# Reshaping a nanobody against deoxycytidylate deaminase

The starting design is a nanobody that rests all three CDR loops against helices and loops of Methylobacterium deoxycytidylate deaminase.

Target: MTYSQKWDLRFLEMADMVAGWSKDPSSKVGAVLVRPDRTLASVGFNGFPRGLNDAAELYADRDYKIATVRHAEENAIGFAKDQSLEGHTLYVSGLPPCCSCASEIIQSGIARVVARHNMVPVRWVRNMSWAIDNMLAKGIVVDTYDGHTGTWHEITRPADLWLEAVEGSDPAAQACACAA

Starting nanobody: QVQLQESGGGTVQPGGSLKLSCSAAPERTFSILFWGWFRQAPGQEREFVAGISWIVGNTYYADSVKGRFTISRDNAMNAVYLQMNSVKAEDTAVYYCAAHVERRRNGEPAVYVYWGQGTQVTVSS

A model of the two together, with the target as the first chain:
């Protein structure tokens, strides 16, 4: 399949707009699910299930929020009315999916994830490494866009995602580069 | 500190085989995320060769070595191996073992890349 960078950017920008609808004060993520013919299947943003109390106090209660909030990816998949998500592309306004969302993506038949290329918080590196590992093992294409440099990255192994997330330089790594 | 110990380098004829090994002492304070091999020929940038995700065991290969090299692991020995078959002159390089490791200090996670010292592989007739 030949991907279009023009359309990828348009759908990423749409995911950014959808992210703005989130009421979560600390994390706003949007997702857009697109059919192989580039028609829109669904959108989702992170938040409490529709119809529940969404007062700011509940978002401020970390235990309640973590237990109740749905990720943008989960909502985009869950709101899709298509009989099959085979071959669909999921656009995410932020970093690639966590391991839980990755599992749902795999089970749905989604063929490609497009996200942003940015620093991964160290606390997420293990979870996101597993997510990438699992998606790649199932043949899911993972692409990321670095809006600062205008460059695209195809993620071909877990390390491609988070090499820049490492805290500081390891002295052994520097010694290795010149050792003989 | 995690020290990676490489072995198995040497001279091999074109079309021949060689097996590289890399091990580390077990330590409860770290989790290996990804472990593998890179190589660097004179005048070239260091390039990825092969890797394995530690928990799941999925393998990854550079296009230049697919079908010829096989990476494997031994979780009990805390080791990773690179079986090099059908070697070519272009495989001549210093091979470096590298591990991406999550460590926790006082409950705070940190991720490091540790490198071995390198082992020379020379493919010559």
């Amino acid at each position: 399949m030949t991907y279009s960078q023009k359309w990828d950017l348009r759908f990423l920008e749409m995911a950014d707009m959808v992210a703005g609808w989130s009421k979560d004060p600390s994390s706003k993520v949007g997702a857009v699910l697109v059919r192989p013919d580039r028609t829109l299947a669904s959108v989702g943003f992170n938040g409490f299930p529709r119809g529940l109390n969404d007062a700011a106090e509940l978002y401020a209660d970390r235990d309640y929020k973590i237990a109740t909030v749905r990720h943008a990816e989960e909502n985009a998949i869950g709101f899709a009315k298509d009989q099959s998500l085979e071959g669909h592309t999921l656009y995410v306004s932020g970093l690639p999916p966590c391991c839980s969302c990755a599992s749902e993506i795999i089970q749905s038949g989604i063929a490609r994830v497009v996200a942003r290329h940015n620093m991964v918080p160290v606390r997420w590196v293990r979870n996101m490494s597993w997510a990438i590992d699992n998606m790649l093992a199932k043949g899911i294409v993972v692409d990321t866009y670095d809006g600062h440099t205008g460059t695209w990255h195809e993620i071909t192994r877990p390390a491609d995602l988070w090499l820049e997330a490492v805290e500081g330089s390891d002295p052994a790594a520097q010694a290795c580069a010149c050792a003989a | 500190q995690v020290q990676l110990q490489e072995s198995g380098g040497g001279t091999v004829q074109p079309g021949g085989s060689l097996k590289l090994s890399c091990s580390a002492a077990p330590e409860r304070t770290f989790s290996i995320l990804f472990w593998g091999w890179f190589r660097q020929a004179p005048g070239q940038e260091r390039e990825f060769v092969a890797g394995i995700s530690w928990i799941v065991g999925n393998t990854y290969y550079a296009d230049s070595v697919k079908g010829r090299f096989t990476i494997s692991r031994d979780n009990a020995m805390n080791a990773v191996y690179l079986q090099m078959n059908s070697v070519k002159a272009e495989d001549t390089a210093v091979y470096y073992c590298a591990a991406h490791v999550e460590r926790r200090r006082n409950g705070e996670p940190a991720v490091y890349v540790y490198w071995g010292q390198g082992t020379q592989v020379t493919v010559s007739s």

CDR1 meets target Arg126, Arg157 to Ala159, and Trp162. CDR2 hydrogen-bonds to target Asp133, while CDR3 reaches from target Val122 across to Val166. Numbering is sequential along each chain. Every binding verdict here is calculated from a predicted structure, with nothing measured.

## Trial 1

What does asparagine in place of Ser53 do in CDR2?

Prediction: The calculation strongly disfavors it. Serine hydrogen-bonds to target Asp133, whereas the variant finds no reliable placement. The larger amide may not fit.

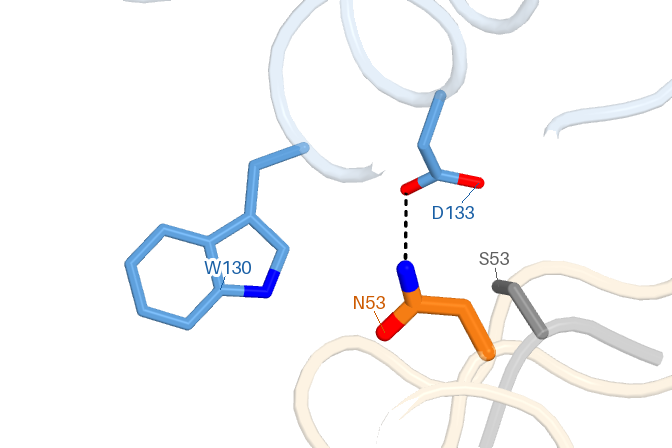
Asparagine replacing Ser53 near target Trp130 and Asp133, with the old side chain gray, the new orange and target residues blue. These views use one predicted model apiece and draw its polar contacts as dashes; the text counts only contacts that most of the models share.

## Trial 2

What about valine in place of Leu33, glutamate in place of Tyr60 and phenylalanine in place of Tyr112, one in each CDR?

Prediction: Binding is predicted to diminish sharply. Leu33 originally touches target Arg126 and Trp162, and Tyr60 bonds to target Asp133, but now no dependable complex emerges. Glutamate might repel that aspartate, though the replacements cannot be separated.

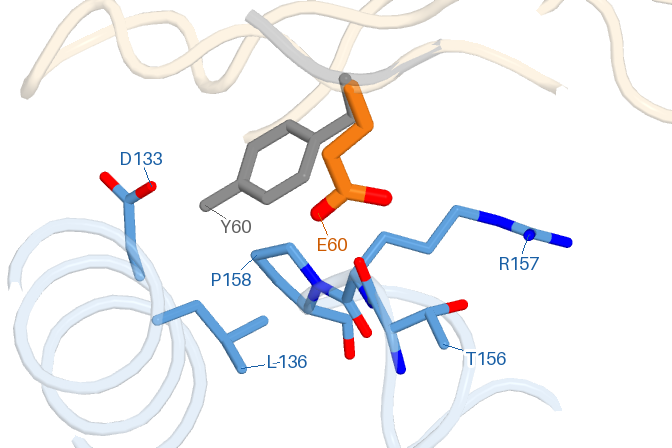
Glutamate replacing Tyr60, overlaid on the earlier pose, near target Asp133 and Arg157.

## Trial 3

How does phenylalanine in place of Tyr60 fare?

Prediction: It is heavily disfavored by the calculation. Tyrosine lies against target Leu136, Arg157 and Pro158 while bonding to Asp133. Removing only its hydroxyl leaves the docking uncertain, suggesting that this bond is an anchor.

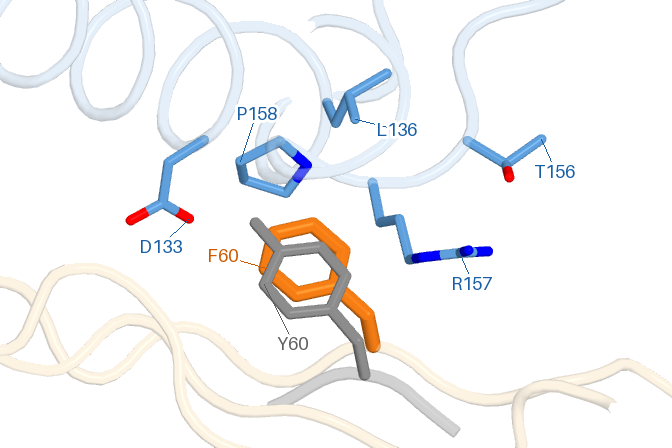
Phenylalanine replacing Tyr60 near target Asp133, Leu136 and Pro158.

## Trial 4

What follows from phenylalanine in place of Ile55 in CDR2 and tryptophan in place of His100 in CDR3?

Prediction: The pair is predicted to boost binding and enters the working design. Phe55 rests against target Trp130, which isoleucine only grazed. Trp100 keeps target Ala159 and Trp162 but leaves Leu163 as the nanobody resettles. Either larger side chain may bury more nonpolar surface.

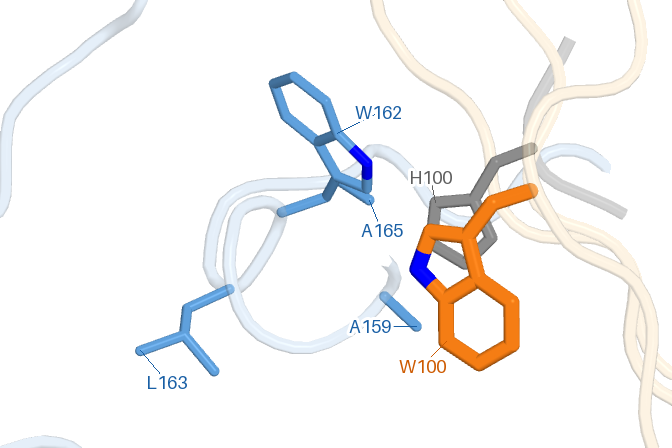
Tryptophan replacing His100 near target Ala159 and Trp162.

## Trial 5

What if CDR3 carries alanine in place of Glu108 and histidine in place of Tyr112?

Prediction: Computed binding is essentially unchanged, so the working design stays. Neither residue at 108 holds a lasting target contact, and either ring at 112 meets target Val166.

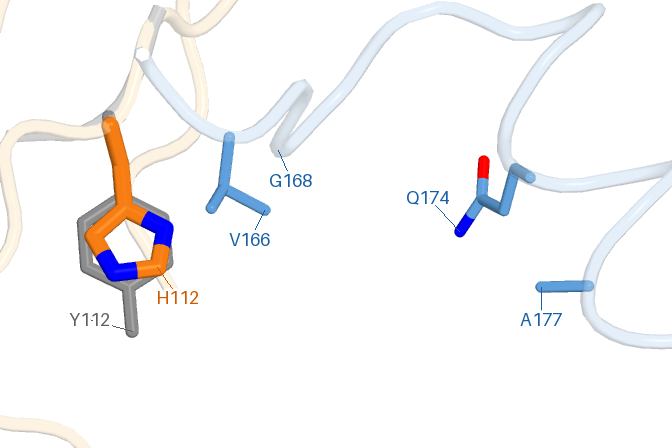
Histidine replacing Tyr112 near target Val166 and Gly168.

## Trial 6

How does CDR2 respond to leucine in place of Val56 and glutamine in place of Asn58?

Prediction: The calculation favors the pair, and both are kept. Leu56 maintains contact with target Asp133, while Gln58 trades a hydrogen bond to that residue for contact with target Ala137. Longer side chains may fit this helix better.

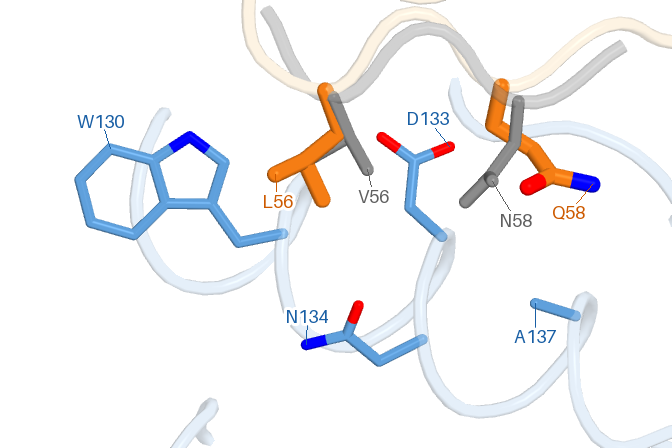
Leucine and glutamine replacing Val56 and Asn58 near target Asp133 and Ala137.

## Trial 7

What happens with tryptophan in place of Val111 in CDR3?

Prediction: This is predicted to diminish binding. Valine nestles among target Val125, Trp162 and Ala165, its backbone bonded to that of target Val166. Tryptophan adds target Val122 but loses the bond, and neighboring contacts go too. Its bulk probably displaces the loop.

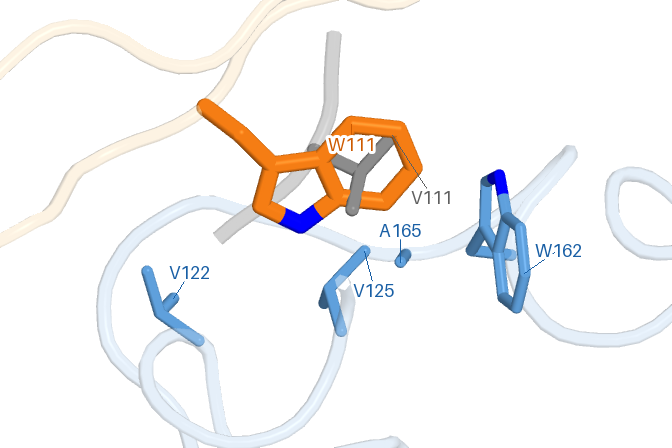
Tryptophan replacing Val111 near target Val122, Val125 and Trp162.

## Trial 8

And threonine in place of Val111?

Prediction: It is strongly disfavored by the calculation. Threonine keeps the backbone pairing and adds a hydrogen bond to the backbone of target Val122, yet loses target Trp162 and Ala165. Since it resembles valine in size, polarity in a greasy spot is the likely cost.

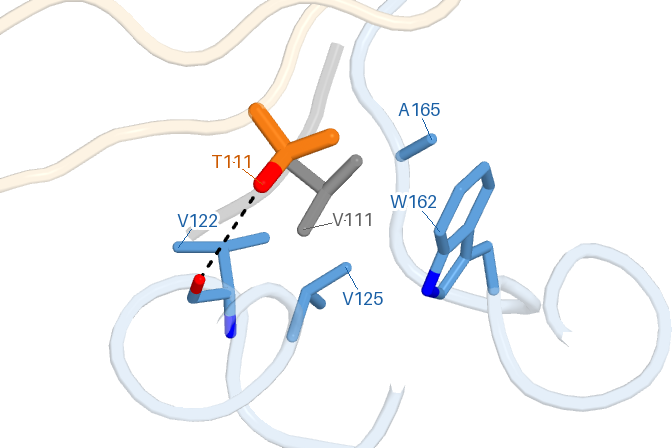
Threonine replacing Val111 near target Val122, Val125 and Trp162.

## Trial 9

What comes of valine in place of Phe34 in CDR1 and tryptophan in place of Tyr114 in CDR3?

Prediction: The calculation disfavors them. Phe34 covers target Arg157 to Ala159, whereas valine meets target Trp162 in a shifted complex. Trp114 loses tyrosine's contact with target Gly168. Either loss could matter.

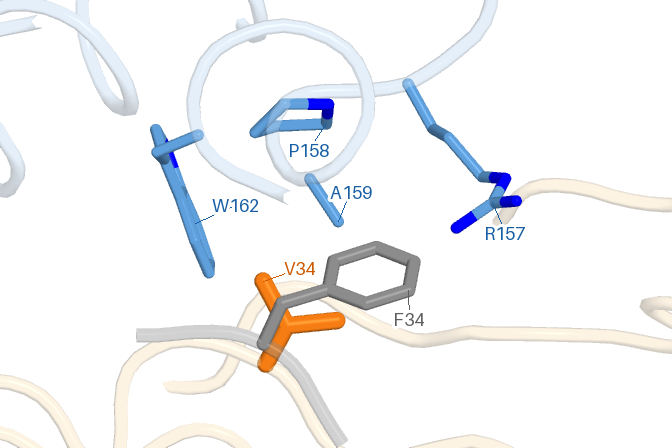
Valine replacing Phe34 near target Arg157, Pro158 and Trp162.

## Trial 10

What does arginine in place of Val113 do in CDR3?

Prediction: It is predicted to boost binding and joins the working design. The backbone bonds to target Val166 and Gly168 persist, and simple contact with target Glu167 becomes a salt bridge. Binder Trp115 also gains a hydrogen bond to that glutamate. Charge pairing plausibly explains the gain.

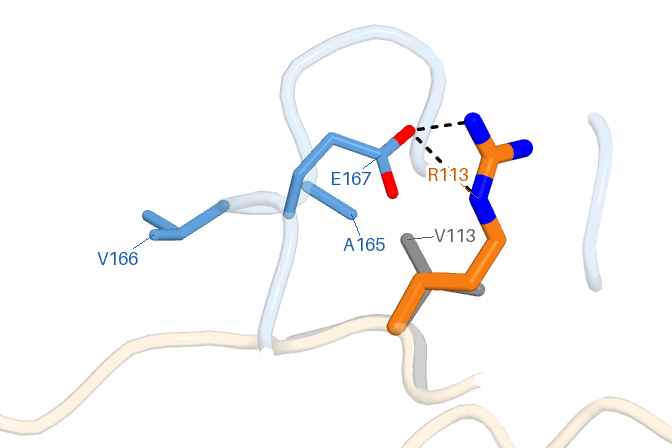
Arginine replacing Val113 near target Val166 and Glu167.

## Trial 11

What about tyrosine in place of Phe34 with phenylalanine in place of Tyr112?

Prediction: Modelled binding diminishes greatly. Position 34 still meets target Arg157 to Ala159 and Trp162, and position 112 still meets target Val166. The contacts do not explain the drop.

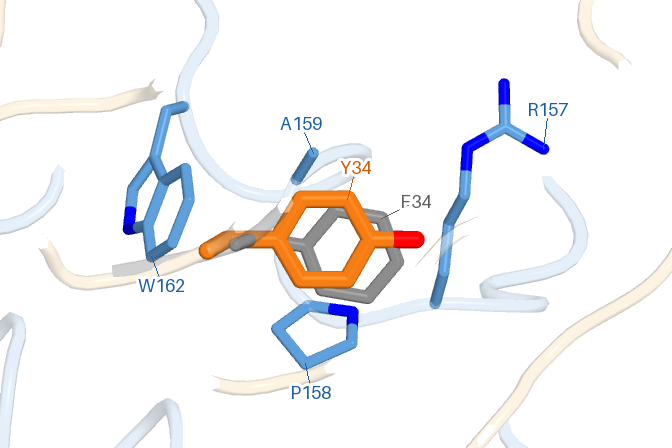
Tyrosine replacing Phe34 near target Pro158, Ala159 and Trp162.

## Trial 12

How do phenylalanine in place of Leu33, tyrosine in place of Phe34 and threonine in place of Arg113 fare?

Prediction: Together they are heavily disfavored by the calculation. The nanobody moves, with position 33 losing target Arg126 and position 34 losing target Arg157. Thr113 retains neither the salt bridge nor the backbone bonds. Crowding in CDR1 and a loosened CDR3 may both contribute.

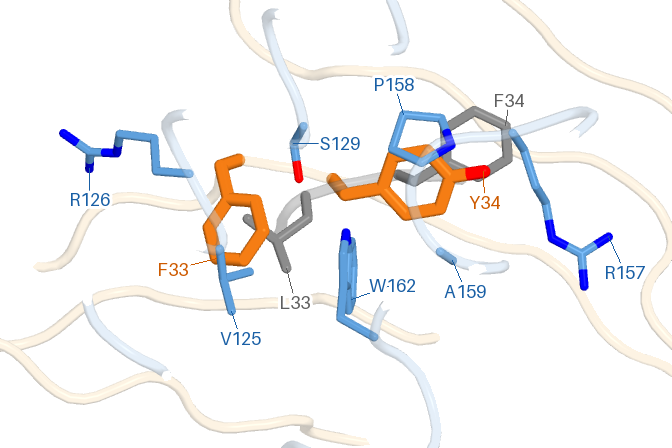
Phenylalanine and tyrosine replacing Leu33 and Phe34 near target Val125, Pro158 and Trp162.

## Trial 13

What follows from arginine in place of Gln58, isoleucine in place of Val101 and lysine in place of Tyr112?

Prediction: They are predicted to diminish binding severely. Arg58 gains a salt bridge to target Asp133 and a hydrogen bond to target Asn134, while position 101 stays uninvolved. However, Lys112 leaves target Val166, and CDR3's backbone bonds to that valine vanish, perhaps outweighing the gains.

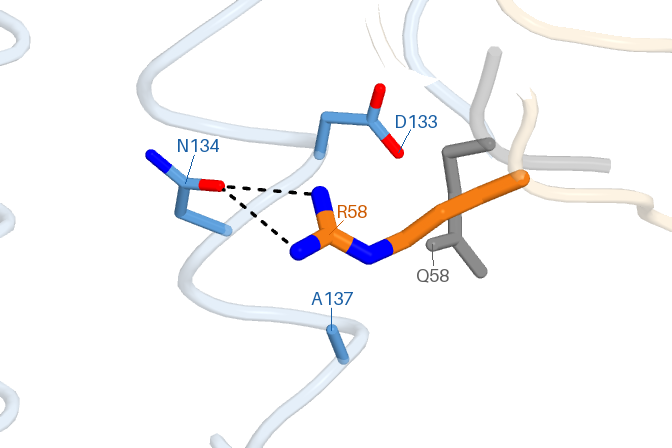
Arginine replacing Gln58 near target Asp133, Asn134 and Ala137.

## Trial 14

What happens with alanine in place of Tyr60, threonine in place of Glu102 and valine in place of Pro109?

Prediction: The calculation strongly disfavors the set and yields no trustworthy arrangement. Glu102 and Pro109 make little target contact in the working design, so suspicion falls on losing Tyr60's ring and its bond to target Asp133.

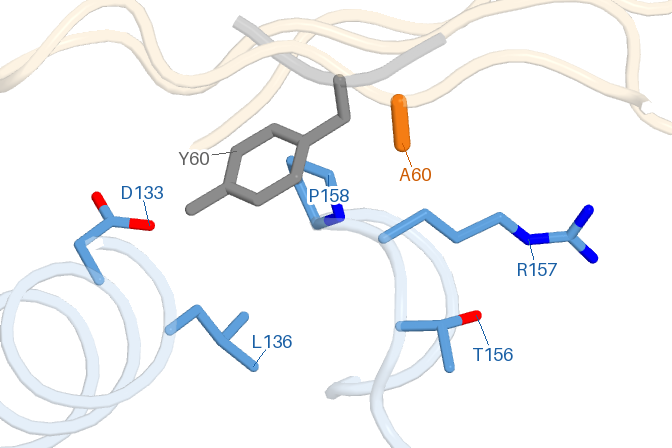
Alanine replacing Tyr60 near target Asp133, Leu136 and Pro158.

## Trial 15

What about methionine in place of Trp35, isoleucine in place of Glu102 and phenylalanine in place of Tyr112?

Prediction: The set is favored by the calculation, and all three carry forward. In an adjusted pose, Ile102 in CDR3 lies against target Val122 and Arg126, which glutamate only brushed. Phe112 keeps target Val166, and position 35 in CDR1 stays off the interface. Added nonpolar contact may help, though no replacement is tested alone.

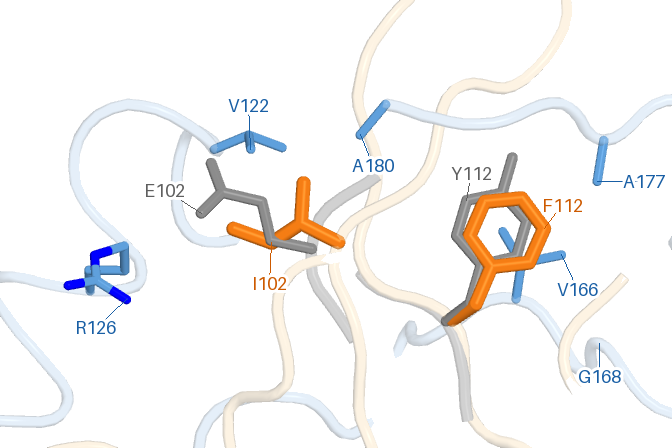
Isoleucine and phenylalanine replacing Glu102 and Tyr112 near target Val122, Arg126 and Val166.

## Trial 16

What comes of tryptophan in place of Arg28 in CDR1 and threonine in place of Tyr60?

Prediction: Expected binding diminishes steeply. Position 28 loses a faint contact with target Ala179. Thr60 bonds to the backbone of target Thr156 but gives up target Asp133, Leu136, Arg157 and Pro158, probably because it is too short to span them.

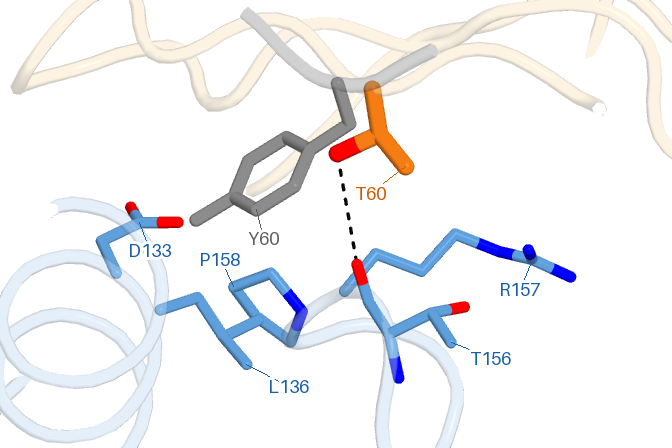
Threonine replacing Tyr60 near target Asp133, Thr156 and Pro158.

## What does this target want?

The best design comes from trial 15 and includes the replacements from trials 4, 6 and 10. Its predicted binding is far better than the starting design's, and its interface is modelled with confidence.

Final nanobody: QVQLQESGGGTVQPGGSLKLSCSAAPERTFSILFMGWFRQAPGQEREFVAGISWFLGQTYYADSVKGRFTISRDNAMNAVYLQMNSVKAEDTAVYYCAAWVIRRRNGEPAVFRYWGQGTQVTVSS

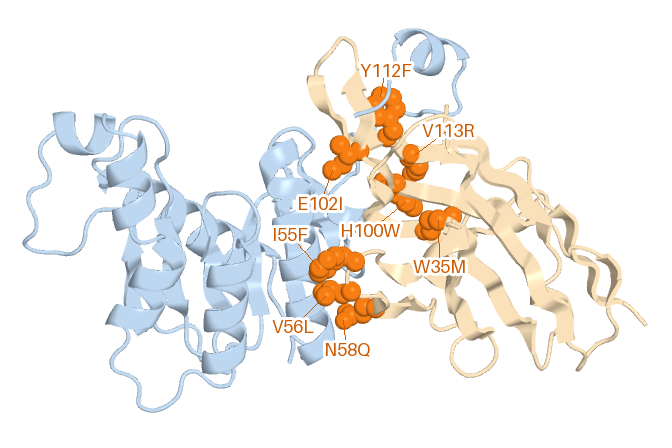
The final complex, with the target pale blue, the binder pale orange and side chains that differ from the start as orange spheres.

Around target Asp133, the predictions favor hydroxyls from a small Ser53 and an aromatic Tyr60, accompanied by Leu56 and Gln58. Around target Trp162, they favor hydrophobic side chains: Leu33, Phe34, Trp100 and a compact Val111. Binder Phe55, Ile102 and Phe112 meet target Trp130, Val122 and Val166 respectively, though their support comes only from combined replacements. CDR3 fares best with its backbone paired to target Val166 and Gly168, and with the positive charge of Arg113 facing target Glu167.

The predictions argue against replacing Tyr60, putting asparagine at 53, or making 111 bulky or polar. Every combination that alters Phe34 is disfavored too, and new contacts appear to be poor compensation when CDR3 loses its backbone pairing.